# Reshaping a minibinder against ribonuclease VapC

The target was ribonuclease VapC: MKILDSDHCIAILRGRLDLQMQVGATEDLAVTSVSVAELMHGANRSQRPADNLARLDVLLAALVILPFDEATARRFGVLKAALEKSGSPLHDMDLQIASIALENNAPLVTHNRRHFSRIENLTREDWLAE

The starting binder was: SDEELIREEGYLNLIEFTLKKFAEEAKREGGFSPKLLAATQALMGIIEKQKKIVARLRRESRARKQ

All structures and binding outcomes here are predictions, with no experiments behind them.

## Round 1: Y11F/M44L

Given Y11F/M44L, the model expected essentially unaltered binding, so the starting design remained the baseline. Phenylalanine rested against target R55 and V58 just as tyrosine had, suggesting that the hydroxyl was dispensable. Position 44, on the binder's second helix, made no lasting target contact either way.

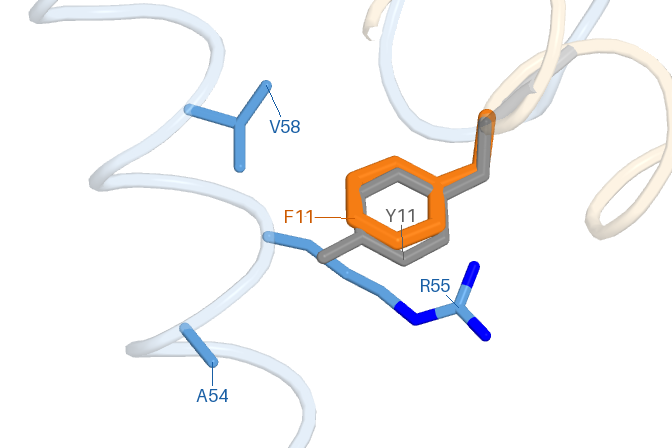
Y11F, with the old side chain in gray, the new one in orange, and target A54, R55 and V58 in blue. Only one of the repeated predictions is pictured each time, with dashes for its possible hydrogen bonds; only those that persist from model to model count as bonds in the text.

## Round 2: E4D

For E4D, predicted binding moved in neither direction. The shorter aspartate gave up a salt bridge to target R48, which apparently contributed little. The baseline kept E4.

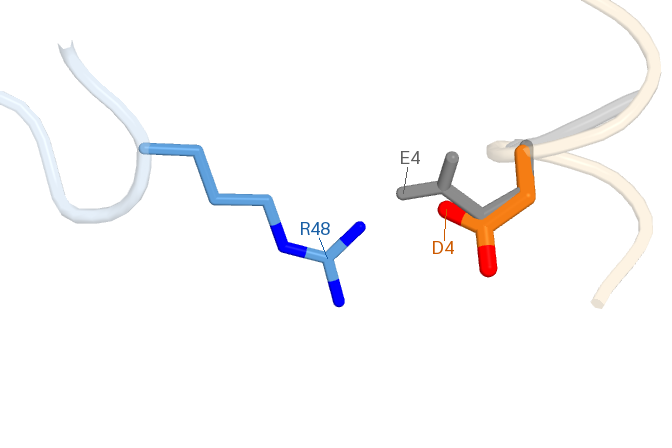
E4D with target R48.

## Round 3: Y11N/E16Y

When the binder took on Y11N/E16Y, the result was a large predicted loss of binding, and the pair was dropped. Y11 had covered target R55 and V58, whereas the small, polar asparagine only grazed R55. Y16 stayed against target Q20 but lacked glutamate's hydrogen bond, and contacts with target G15, R48 and D51 also vanished. Losing the ring at position 11 was a plausible cause, though neither change was tested alone.

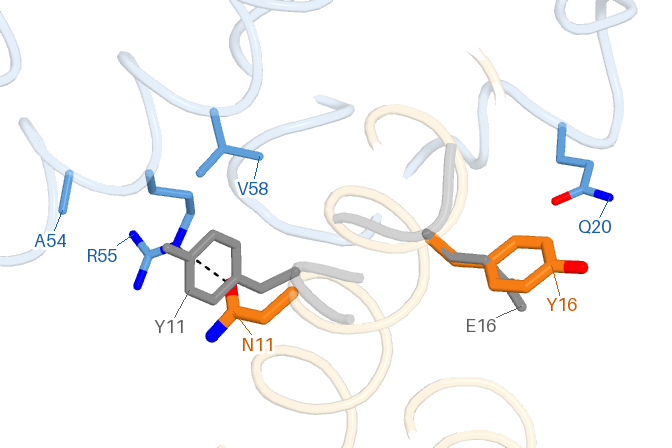
Y11N/E16Y with target Q20, R55 and V58.

## Round 4: I6Y

The computed outcome for I6Y, compared with the baseline, was a loss. Isoleucine had nestled against G15 and R16 in a target loop, which tyrosine hardly met. The bulky ring probably fitted this spot poorly, and I6 stayed.

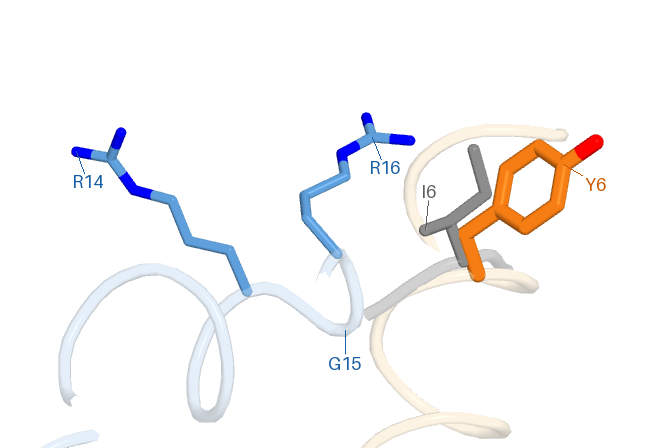
I6Y with target R14, G15 and R16.

## Round 5: F17L/F22G

Predicted affinity following F17L/F22G turned out lower, so neither change was kept. F17 had reached target L19, Q20, V23, L29 and A62, while leucine reached only L19 and Q20. Glycine removed F22's contact with target A61 and may also have loosened the binder's helix. Binder I15 picked up target V58, but contacts with target D18, Q20 and R48 thinned. Either change could have been responsible.

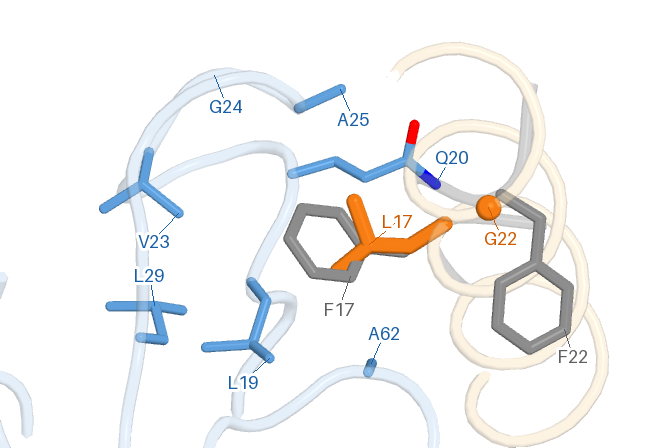
F17L/F22G with target L19, Q20, V23, L29 and A62.

## Round 6: Y11W/T18E

Given Y11W/T18E, the model expected sharply diminished binding, and the baseline stood. Tryptophan preserved the contacts with target R55 and V58. Glutamate, however, lost threonine's hydrogen bond to the target's V58 backbone and its contact with A61, while binder F17 slipped off target A62. A charge on this nonpolar patch may have been costly, although tryptophan's bulk could also have mattered.

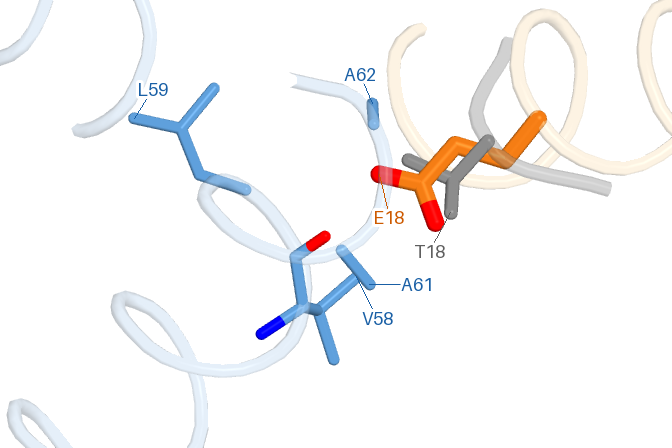
T18E with target V58, L59, A61 and A62.

## Round 7: Y11F/E24M

For Y11F/E24M, predicted binding stayed about level, and the pair was set aside. Phenylalanine again matched tyrosine against target R55 and V58. Methionine only brushed target A25 and T26, where glutamate had leaned on T26.

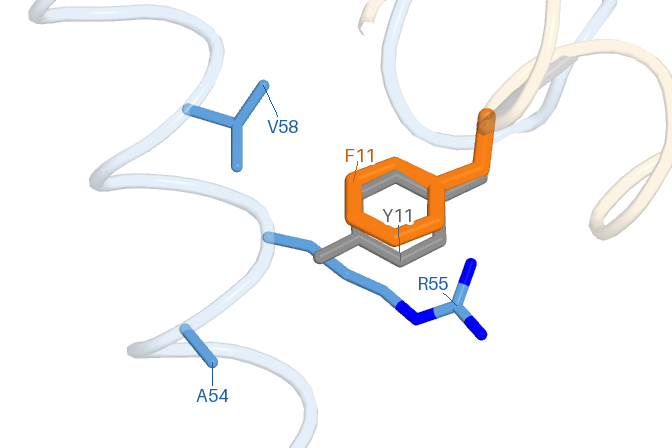
Y11F with target A54, R55 and V58.

## Round 8: T18Y

Putting T18Y into the binder resulted in weaker predicted binding, so T18 stayed. Tyrosine hydrogen-bonded to the target backbone at L59 instead of V58. Around it, binder L14, F17 and F22 lost touch with target V58, A62 and A61, respectively. The compact threonine seemed to let its neighbors sit close to the target helix.

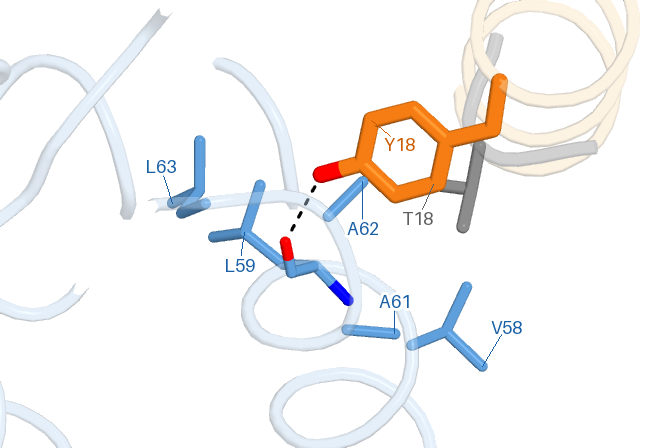
T18Y with target V58, L59, A61 and A62.

## Round 9: E24M

Against the baseline, E24M was a wash in the predictions and was not kept. Glutamate's contact with target T26 again gave way to a glancing one with A25 and T26, while binder F17 gained target A25. Little appeared to depend on this edge position.

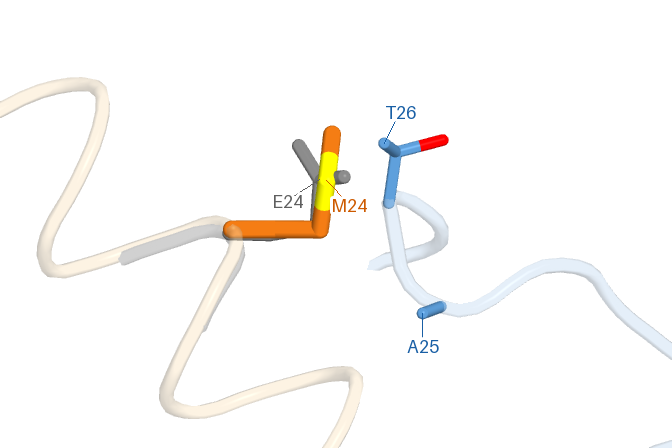
E24M with target A25 and T26.

## Round 10: F17R

Modelled affinity following F17R came out higher, making this the new baseline. Of phenylalanine's broad, mostly hydrophobic footprint, arginine retained only target L19. Binder N13 also let go of target D18 and Q20, and binder E4 of target R48. These contacts did not explain the gain.

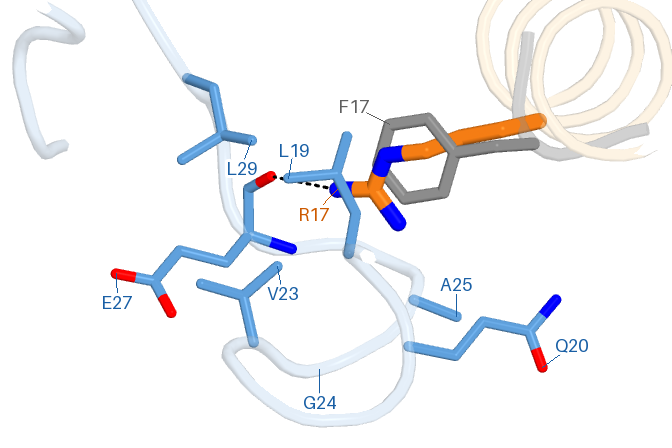
F17R with target L19, Q20, V23 and L29.

## Round 11: N13R/I46K

Given N13R/I46K, the model expected improved binding, and both changes joined F17R in the baseline. N13 had been left without a stable partner, whereas arginine lay along target D18 and formed a salt bridge with it. On the second helix, K46 reached target V58, presumably through its long hydrocarbon stem, where I46 had made no consistent contact. Either or both could have supplied the benefit.

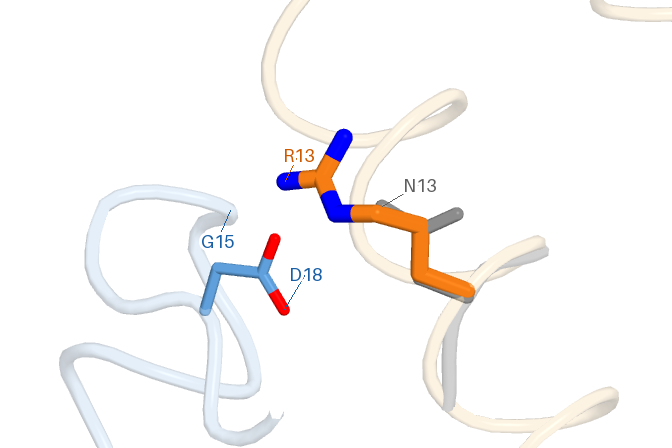
N13R with target G15 and D18.

## Round 12: R17A/F22W

For R17A/F22W, predicted binding went steeply downward, and the pair was discarded. In the baseline, R17 touched target L19 and hydrogen-bonded to the target backbone at G24, A25 and E27, while F22 met target A61. The variant could not be placed reliably on the target, so its contacts were unknown. Alanine cannot make those side-chain hydrogen bonds, but crowding by tryptophan was also possible.

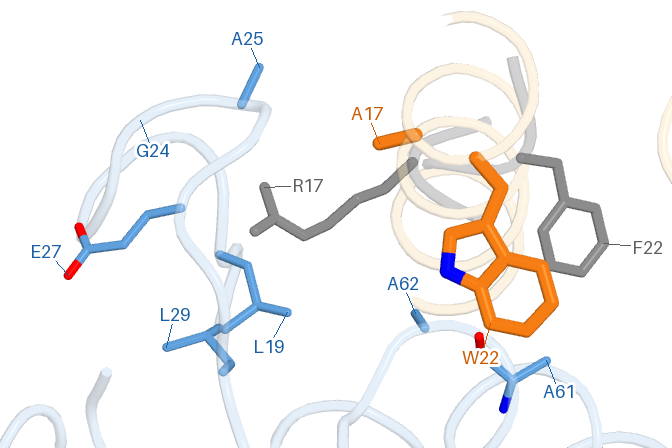
R17A/F22W laid onto the earlier design's pose, with target L19, G24, A25, E27 and A61.

## Round 13: L14V

When the binder took on L14V, predicted binding weakened, and L14 was retained. Leucine had spanned target I12, V58 and L59, but the shorter valine missed I12. Binder E3 also lost its salt bridge to target R16. This hydrophobic patch apparently needed leucine's reach.

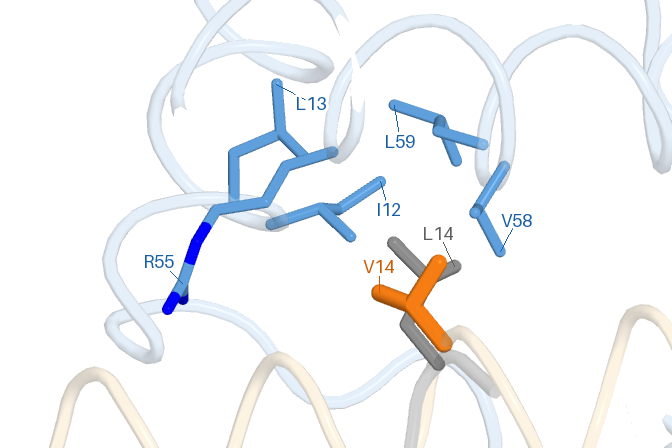
L14V with target I12, V58 and L59.

## Round 14: R17F

The computed outcome for R17F, relative to the baseline, was a gain, and it was carried forward. Phenylalanine traded arginine's backbone hydrogen bonds for its old seat among target L19, Q20, V23, L29 and A62. Binder K20 gained a hydrogen bond to target Q20, and binder K21 swapped a salt bridge with target D28 for hydrogen bonds to the backbone of A25 and E27.

This reversed round 10, yet both steps were favored. With N13R/I46K now present, the preference at position 17 may have depended on its surroundings, though variability in the predictions could also have contributed.

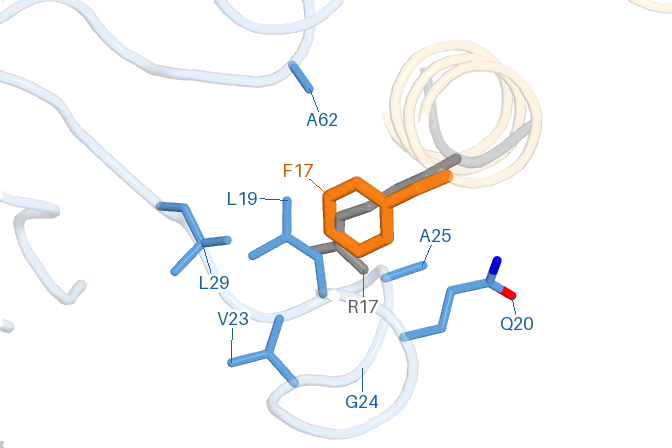
R17F with target L19, Q20, V23, L29 and A62.

## Round 15: R7K/R13K

Predicted affinity following R7K/R13K was about unchanged, and the baseline kept both arginines. K7 lost the salt bridge to target D51 and the hydrogen bond to N52 while staying near the target's positive R55. K13 still touched target D18 and kept its backbone hydrogen bond with Q20, but formed no salt bridge. A new one between binder R28 and target D28 may have compensated.

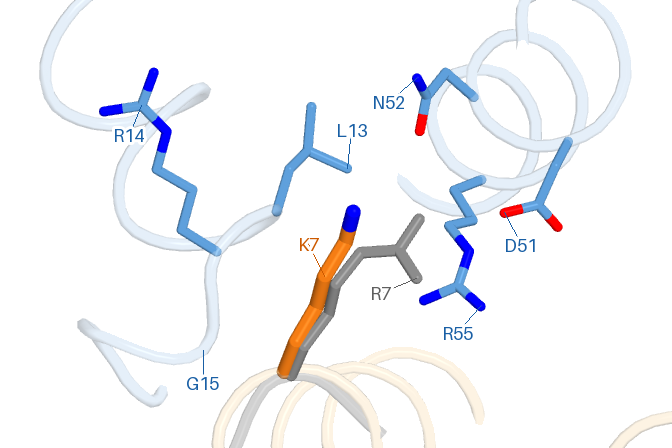
R7K with target D51, N52 and R55.

## Round 16: R7I

Given R7I, the model expected much the same binding, so R7 stayed. Isoleucine left target D51, N52 and R55 and settled against target R14. Arginine's polar bonds may have been partly offset by repulsion from R55, making them cheap to lose.

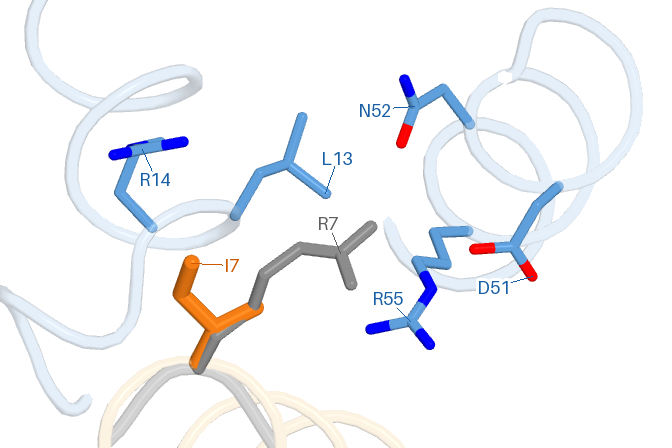
R7I with target R14, D51, N52 and R55.

## Round 17: I6M/E24M

For I6M/E24M, predicted binding showed no clear movement, and the baseline held. The flexible M6 kept isoleucine's contacts with target G15 and R16. M24 lay against target A25 as well as T26, and binder R28 paired with target D28, without evident benefit.

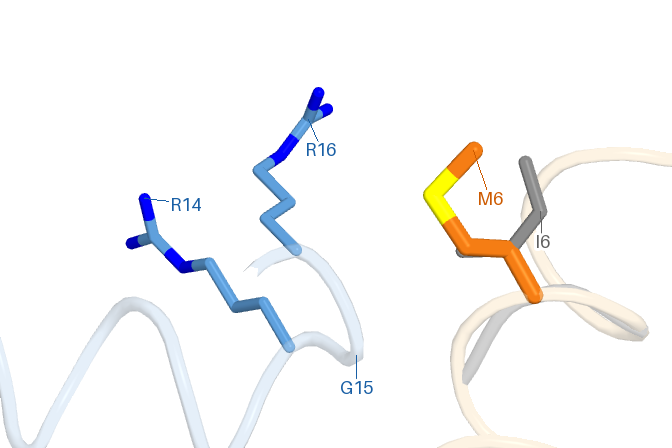
I6M with target R14, G15 and R16.

## What VapC wants from a binder

The best design overall came from round 14: SDEELIREEGYLRLIEFTLKKFAEEAKREGGFSPKLLAATQALMGKIEKQKKIVARLRRESRARKQ

It differed from the start only by N13R/I46K, yet was predicted to bind far better, with a confidently modelled interface.

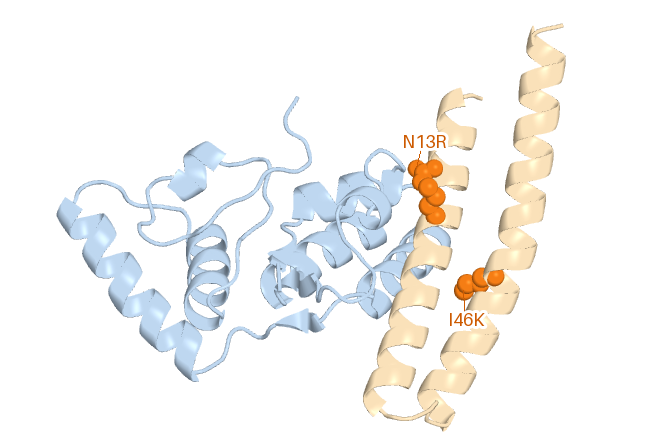
The final complex, with the target in pale blue, the binder in pale orange, and the N13R/I46K side chains as orange spheres.

The predictions favor a largely hydrophobic face on the binder's first helix. That means isoleucine or methionine at position 6 against target G15 and R16, tyrosine or phenylalanine at 11 over target R55 and V58, and leucine at 14 reaching target I12. They also favor a compact threonine at 18, bonded to the target's V58 backbone. In the final setting, position 17 does best with phenylalanine among target L19, V23 and L29, although arginine led earlier.

Around that core, the predictions favor long, positive side chains at binder positions 13 and 46 together, beside target D18 and V58. Binder positions 4, 7, 24 and 44 tolerated the changes tried. The predictions argue against tyrosine at 6 or 18 and a shorter side chain at 14. Less certainly, since the changes came in pairs, they also disfavor shrinking 11 or 17, putting a negative charge at 18, or replacing F22 with glycine or tryptophan.